The target was a DUF4913 domain-containing protein from Actinomycetes.

Target sequence: MSDWGDDELDEGGIEAQPVDVDGDATDDQPAPEPTLYYGSVDEFLREYLRNVYRRKIDGKTRIWAARWWEYDEAVIRIEALWRSWEHLRQDPSTGMSVWWRDHADHHMSVLMDPQGPFAAADATAQENQCSKGQPLPYMPPPAGLFPDVRESADD

Starting minibinder: EVERIRRMVEAYERAPGPASDEAYFAIALRLYRASFRAIEEGDKEAVRALHRLYRRLLARYLSSPR

The predicted pose of the binder on its target:
Amino acid sequence: MSDWGDDELDEGGIEAQPVDVDGDATDDQPAPEPTLYYGSVDEFLREYLRNVYRRKIDGKTRIWAARWWEYDEAVIRIEALWRSWEHLRQDPSTGMSVWWRDHADHHMSVLMDPQGPFAAADATAQENQCSKGQPLPYMPPPAGLFPDVRESADD
Amino acid sequence: EVERIRRMVEAYERAPGPASDEAYFAIALRLYRASFRAIEEGDKEAVRALHRLYRRLLARYLSSPR
């Protein structure tokens, strides 16, 4: 009955790591750290997204704001890109192709639209422009705004 | 605002079934805005409380099946 041995599969393939919970949970039940490559939306933007999605930002056909955290819709769209990236990178066959086509190209097109989430940014400011081939404009956000979720909440 | 967000996170944690994407991002937006305000005001206690709430929200979201 058990000759075809499905019981030996999937012992180390996926490791669920719940986030540490600090509410009504007992002290003897800490949540495991999540298995995230990046610990915050800020790290994801700074270390990955702005470097892999390069476009000329001239303030006319495309806009971007170096102070991205001041634009609510932009923060949420970049977080959605980070969250979908973390999920899709786990599929070595098509995950990143799906992420680029279905998530990155869509959200970045919206974000760079002069009528989009960055429409109120000063498109003529040098900090909000970049030449083709250069990383997208970026300034670090205020300390503490996007803490690393891989670290303890008490840190 | 911190108390209002805490109740939203608690409701999100209690909701039956798979974790809602729509609710997640709605609450996350409120957390980011409140955190930015708390930092501007120098309210370190609020910043810490909001960080704990964000970790709770994310934990519930990540524990949901794909």

All structures and effects on binding described here were computed by a prediction model, and none was measured at the bench.

The first candidate, R55W in binder helix 3, was predicted to be strongly deleterious. The arginine had formed a salt bridge with target E33, hydrogen-bonded to the backbone of target V149 and E151, and rested against V149 and S152. With tryptophan, the binder could not be placed reliably. A rigid, uncharged ring probably could not replace that polar network, and the starting design remained the baseline.

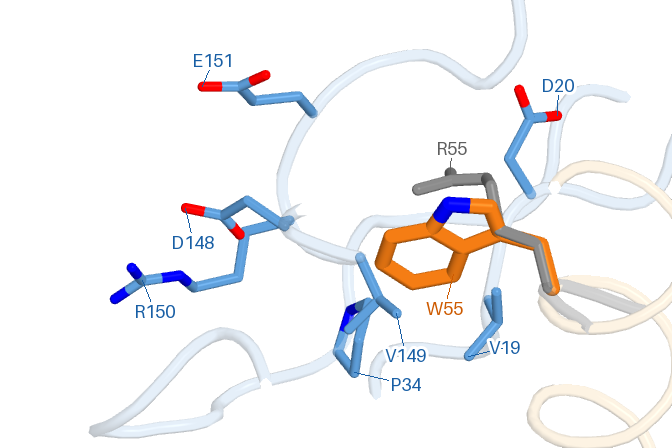
R55W overlaid on the earlier pose near target V149 and E151, with the old side chain in gray, the new one in orange and target residues in blue. Throughout, dashed lines are the polar contacts of just the one model drawn; some don't hold up in repeat predictions, and the text doesn't count them.

With H51M, a turn earlier in the same helix, predicted binding was much weaker. The histidine had lain against target P147 and A153, whereas the methionine candidate gave no trustworthy binding geometry. This site may prefer a compact polar group to a flexible, greasy one, though there were no reliable new contacts to confirm that.

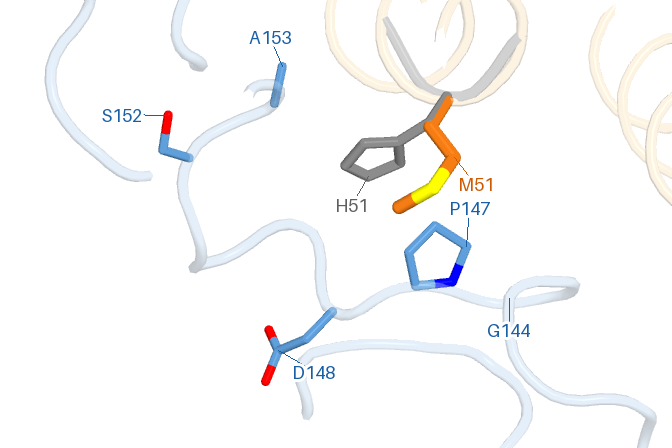
H51M superimposed on the earlier pose, beside target G144, P147 and A153.

L62Y, near the end of helix 3, was predicted to be neutral. Tyrosine kept the leucine's contacts with target P34 and R83, reached target L36 and added a hydrogen bond to R83. Binder Y24 and F25 also met target R83, but binder F36 lost target L145 and binder R66 lost target H87. The gains and losses may have cancelled, and leucine stayed.

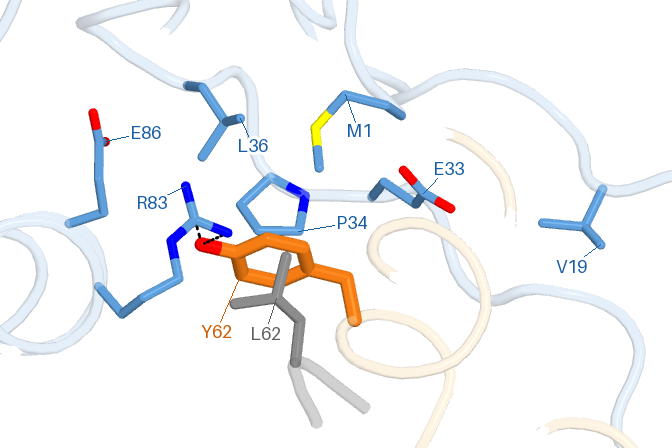
L62Y among target residues including P34, L36 and R83.

The helix 3 mutation R52K left predicted binding about the same. Arginine had leaned on target A153, while lysine only grazed target D155, and binder F36 slipped off target L145. Both side chains are long and positive, and neither appeared to contribute much here. The mutation was not kept.

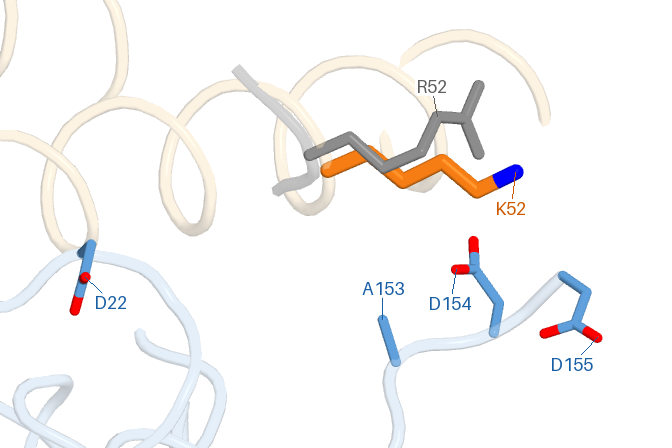
R52K with target A153, D154 and D155.

The candidate carrying S35T in helix 2 was predicted to bind much more tightly. Serine had hardly reached target L145, but threonine, with its extra methyl group, settled against it. Elsewhere, binder H51 gained contact with target G144 and a hydrogen bond to its backbone, and binder R48 met target D155, although binder R66 left target H87. Filling a small gap beside the leucine plausibly helped seat this whole target loop. S35T became part of the baseline.

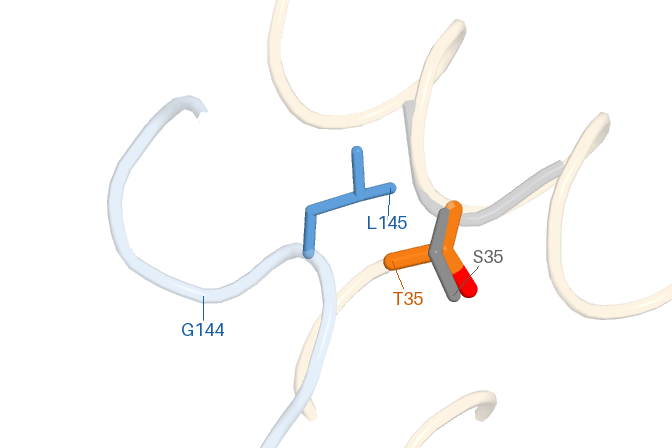
S35T next to target G144 and L145.

On that background, F36I in helix 2 was predicted to be highly deleterious. The phenylalanine had spanned target W69 and L145, whereas isoleucine reached only L145. The contact between binder R48 and target D155 also disappeared. A shorter side chain branched at its beta carbon seemed unable to extend toward the target helix bearing W69, so F36 was retained.

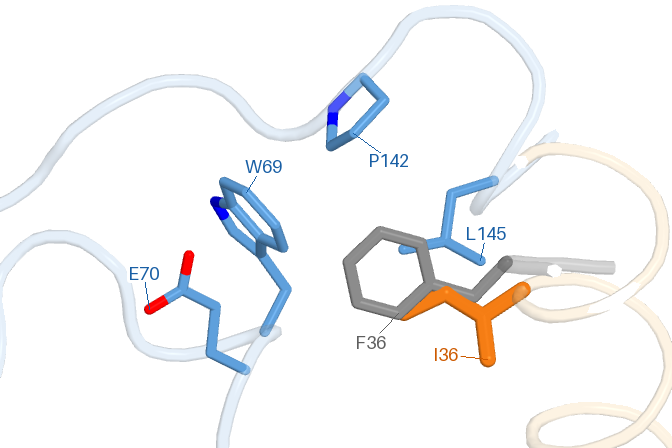
F36I with target W69, P142 and L145.

H51V made predicted binding far weaker. In the baseline, the binder histidine hydrogen-bonded to the backbone of target G144 and sat against G144 and P147. No dependable placement emerged for the valine candidate. Valine's side chain cannot form hydrogen bonds, and together with the methionine result this suggested that a purely hydrophobic residue suits the position poorly.

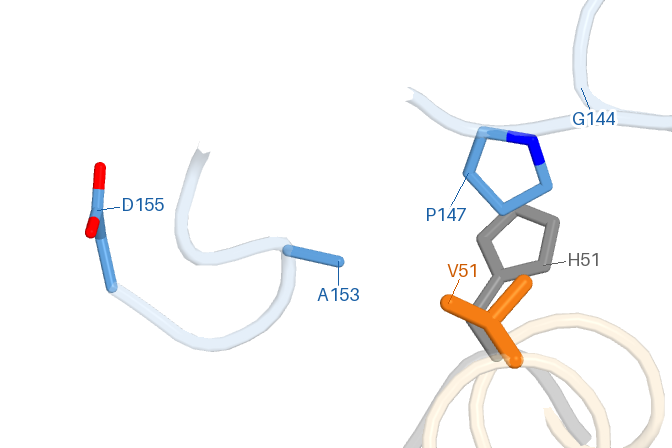
H51V in the vicinity of target G144 and P147.

F36K came out neutral in the prediction. Lysine gave up the ring's contacts with target W69 and L145 and formed a salt bridge with target D72 instead. Unlike isoleucine, it was apparently able to reach a substitute partner, with the charge pair making up for the lost hydrophobic contact. The baseline kept phenylalanine.

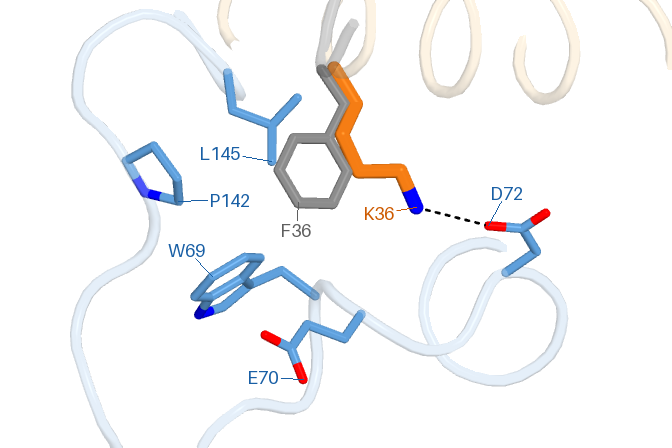
F36K shown with target W69, D72 and L145.

The Y32I candidate, altered in the middle of helix 2, was predicted to bind more weakly. In the baseline model, tyrosine hydrogen-bonded to target D72 and the backbone of target W69, while nestling among D72, V75, L145 and F146. Isoleucine held on to just L145 and F146. The likely cost was the link to the target helix, which a long ring tipped with a hydroxyl could supply. The mutation was dropped.

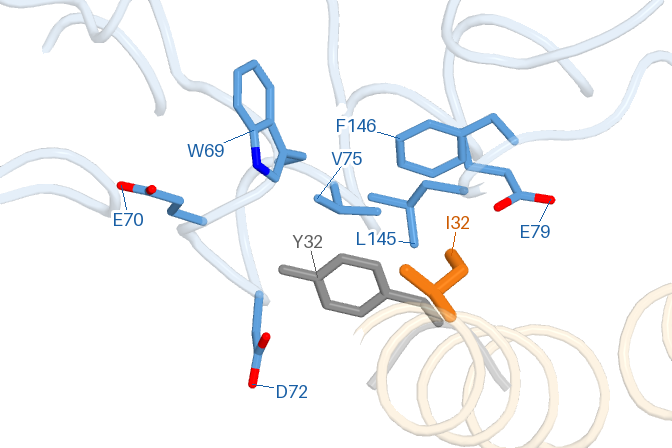
Y32I surrounded by target W69, D72, V75, L145 and F146.

L62R had no appreciable effect on predicted binding. The binder leucine touched only target L36 in this baseline. Arginine preserved that contact and added a salt bridge to target E33 and a hydrogen bond to the backbone of target P34. However, it also lay against the positively charged target R83, and binder R48 lost target D155. Repulsion may have offset the new polar bonds, and the baseline did not change.

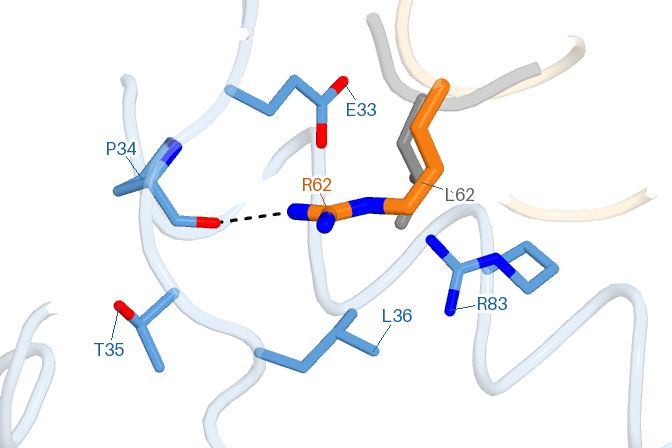
L62R alongside target E33, P34, L36 and R83.

Y54L in helix 3 was predicted to be beneficial. Tyrosine had hydrogen-bonded to target E79 and touched target V149. Leucine gave up the hydrogen bond but fitted against both P147 and V149, and binder L62 picked up target P34. A nonpolar fit to this stretch of target loop seemed to be worth more than the bond to E79. The mutation joined S35T in the baseline.

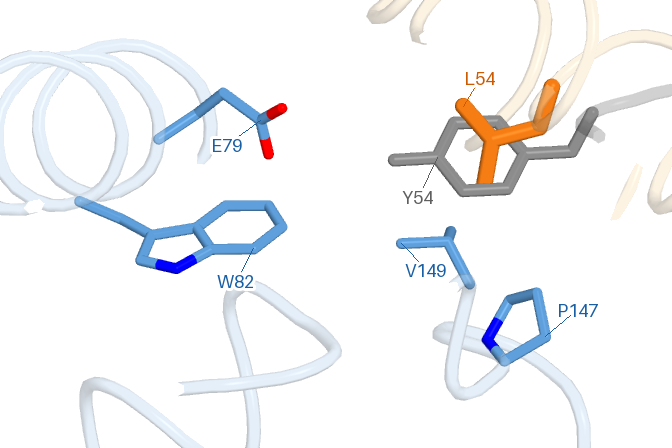
Y54L with target E79, P147 and V149.

Against this double mutant, predicted binding was weaker with F25I in helix 2. The phenylalanine had stretched along a target helix, covering I76, E79, A80 and R83, and isoleucine retained only I76. A flat ring can lie across the aliphatic parts of charged residues as well as hydrophobic ones, and isoleucine was probably too short to do the same. It was not carried forward.

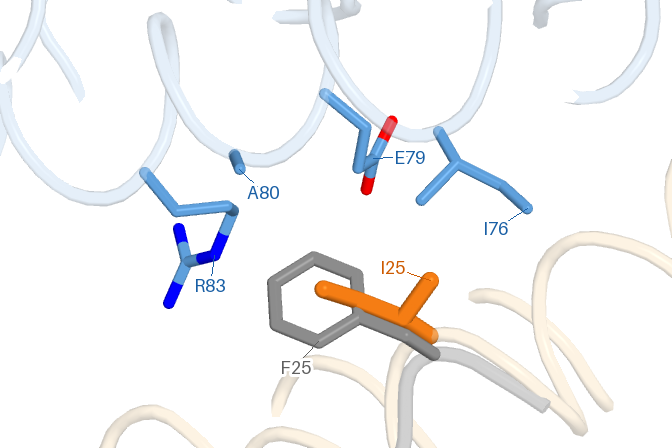
F25I facing target I76, E79, A80 and R83.

F25W, at the same binder position, was predicted to weaken binding severely. Tryptophan still touched target I76, E79 and A80, losing only R83. That modest change in contacts did not explain so large an effect. With both a smaller and a larger replacement faring poorly, the site appeared closely matched to the shape of phenylalanine, which stayed.

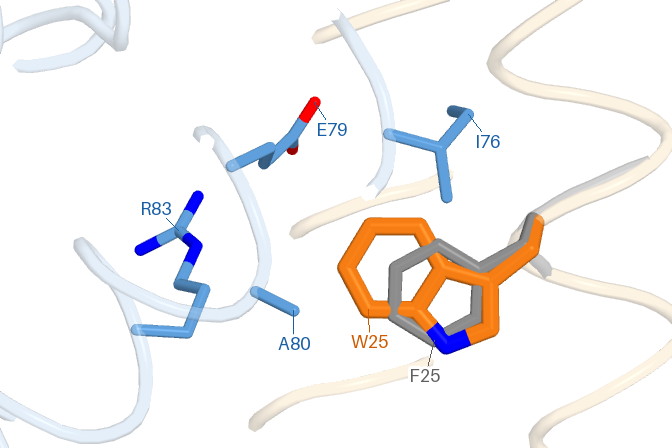
F25W by target I76, E79, A80 and R83, with the old binder overlaid on the new pose.

The I39L candidate was predicted to bind about as well as the baseline. From this position late in helix 2, either isomer lay against target G144 and L145, and the only contact lost was between binder L62 and target P34. Branching seemed to matter little here when size and hydrophobicity were preserved. Isoleucine was left in place.

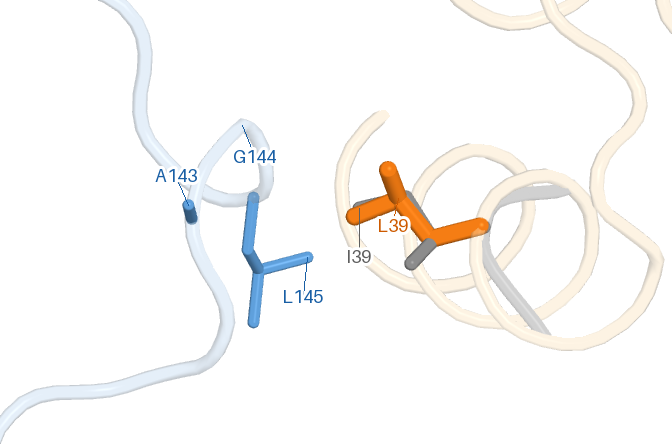
I39L near target G144 and L145, with the old binder superimposed on the new pose.

For R33N in helix 2, the predicted effect was neutral. Arginine had rested on target D72 and formed a salt bridge with it, and asparagine made a hydrogen bond to the same residue. Binder L62 meanwhile lost touch with target R83. An uncharged donor was apparently an adequate partner for the aspartate, but with no advantage the mutation was not adopted.

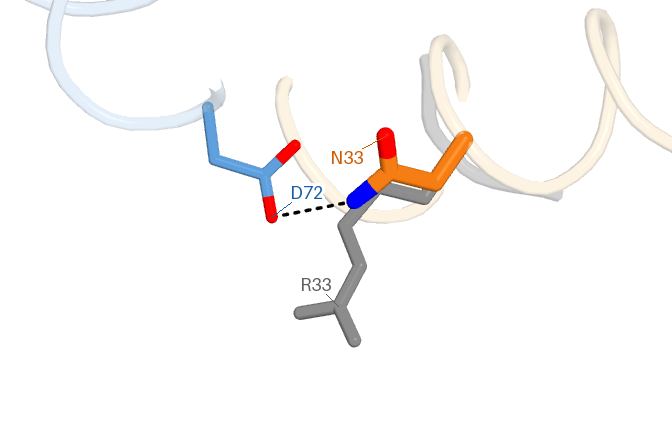
R33N opposite target D72.

With F36V, the binder was predicted to bind far more weakly. Phenylalanine contacted target P142 in this baseline, while valine touched target L145 and the binder shifted on the target. Binder Y24 gained a hydrogen bond to target R83, and binder L62 moved off that residue. As with isoleucine, the likely trouble was a short, beta-branched side chain, which offers less reach than phenylalanine or lysine. The baseline stood.

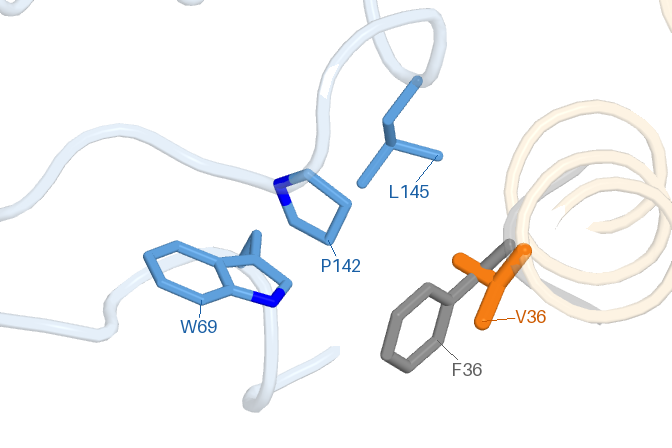
F36V together with target W69, P142 and L145.

L58D in helix 3 gave stronger predicted binding. Leucine had sat against target R83 and V149. Aspartate maintained the V149 contact and formed a salt bridge with R83, which also gained a hydrogen bond to binder Y24. Pairing the arginine's charge seemingly outweighed the loss of binder R55's hydrogen bond to the target D148 backbone and of binder L62's contact with R83. L58D was added to S35T and Y54L in the baseline.

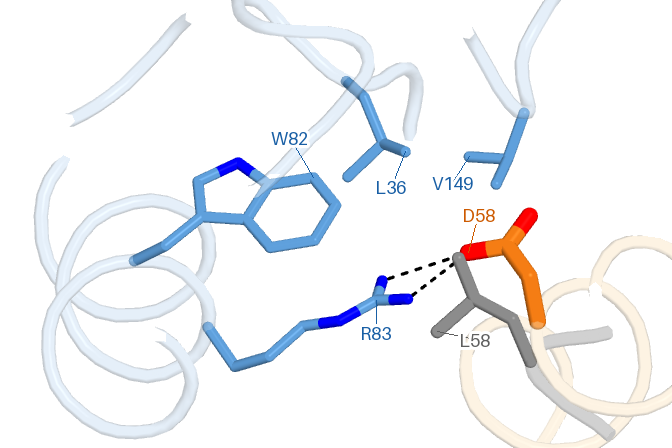
L58D amid target L36, W82, R83 and V149.

Y61E, about a turn further along helix 3, was predicted to be deleterious. The tyrosine had lain against target R83, whereas glutamate scarcely brushed it and formed no salt bridge. Since binder D58 already paired with that arginine, another acid may have had little to offer in exchange for the ring's surface. Tyrosine was kept.

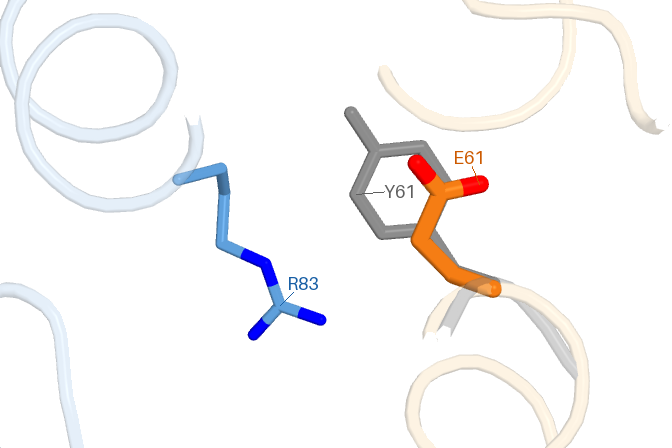
Y61E and target R83, with the old binder placed onto the new pose.

Predicted binding was essentially unchanged by H51N. Asparagine reproduced the histidine's hydrogen bond to the target G144 backbone and its contact with target P147, though it no longer pressed against G144. Binder I39 also reached target P142, and binder R55 regained its bond to the target D148 backbone. Set beside methionine and valine, this suggested that hydrogen bonding mattered more here than the ring itself. The baseline retained histidine.

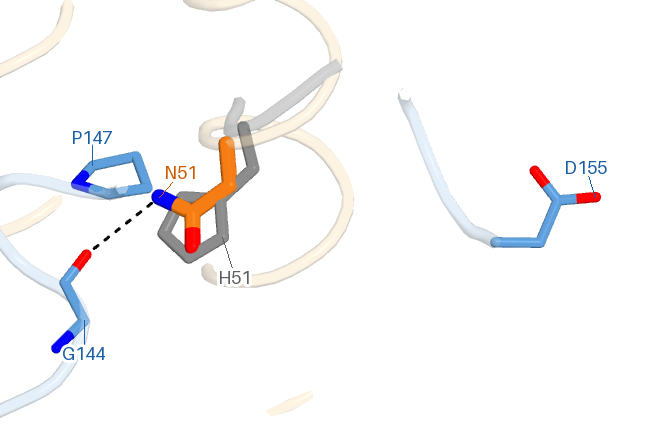
H51N beside target G144, P147 and D155.

The best design overall combined S35T, Y54L and L58D. It was predicted to bind much more tightly than the starting design, and its interface was modelled with confidence.

Final sequence: EVERIRRMVEAYERAPGPASDEAYFAIALRLYRATFRAIEEGDKEAVRALHRLLRRLDARYLSSPR

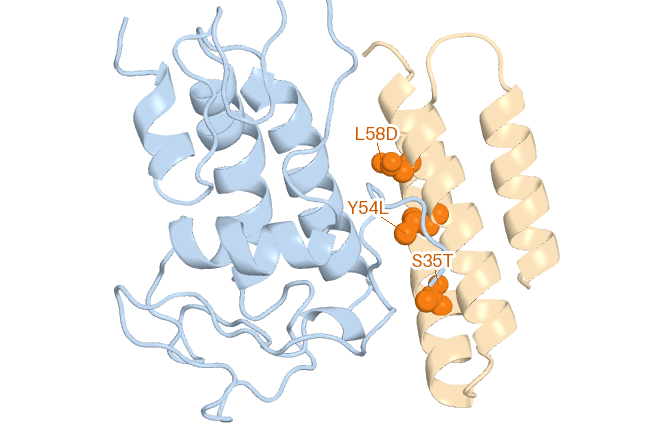
The whole final complex, with the target in pale blue, the binder in pale orange and the side chains changed by S35T, Y54L and L58D as orange spheres.

Taken together, the predictions favored a binder that gripped both the target's helical surface from W69 to R83 and its loop from P142 to E151. On the helical side, they favored aromatics of a particular shape: binder F25 across target I76, E79, A80 and R83, and binder Y32 against target V75 and F146, with its hydroxyl bonded to E79 in the final model. Target R83 was best served by an acid at binder position 58, accompanied by binder Y24 and Y61. Target D72 accepted either arginine or asparagine at binder position 33.

Along the loop, the models preferred moderately sized side chains offering nonpolar contact, with binder T35 and either isoleucine or leucine at 39 against target L145, and binder L54 against target P147 and V149. The loop's backbone called for hydrogen-bonding partners, namely histidine or asparagine at binder position 51 and arginine at 55. Binder position 36 appeared to need reach, from either phenylalanine or a lysine able to pair with target D72, while positions 52 and 62 tolerated the replacements tried.

The binder changes to avoid, according to the predictions, were isoleucine at 25, 32 or 36, valine at 36, tryptophan at 25 or 55, methionine or valine at 51, and glutamate at 61.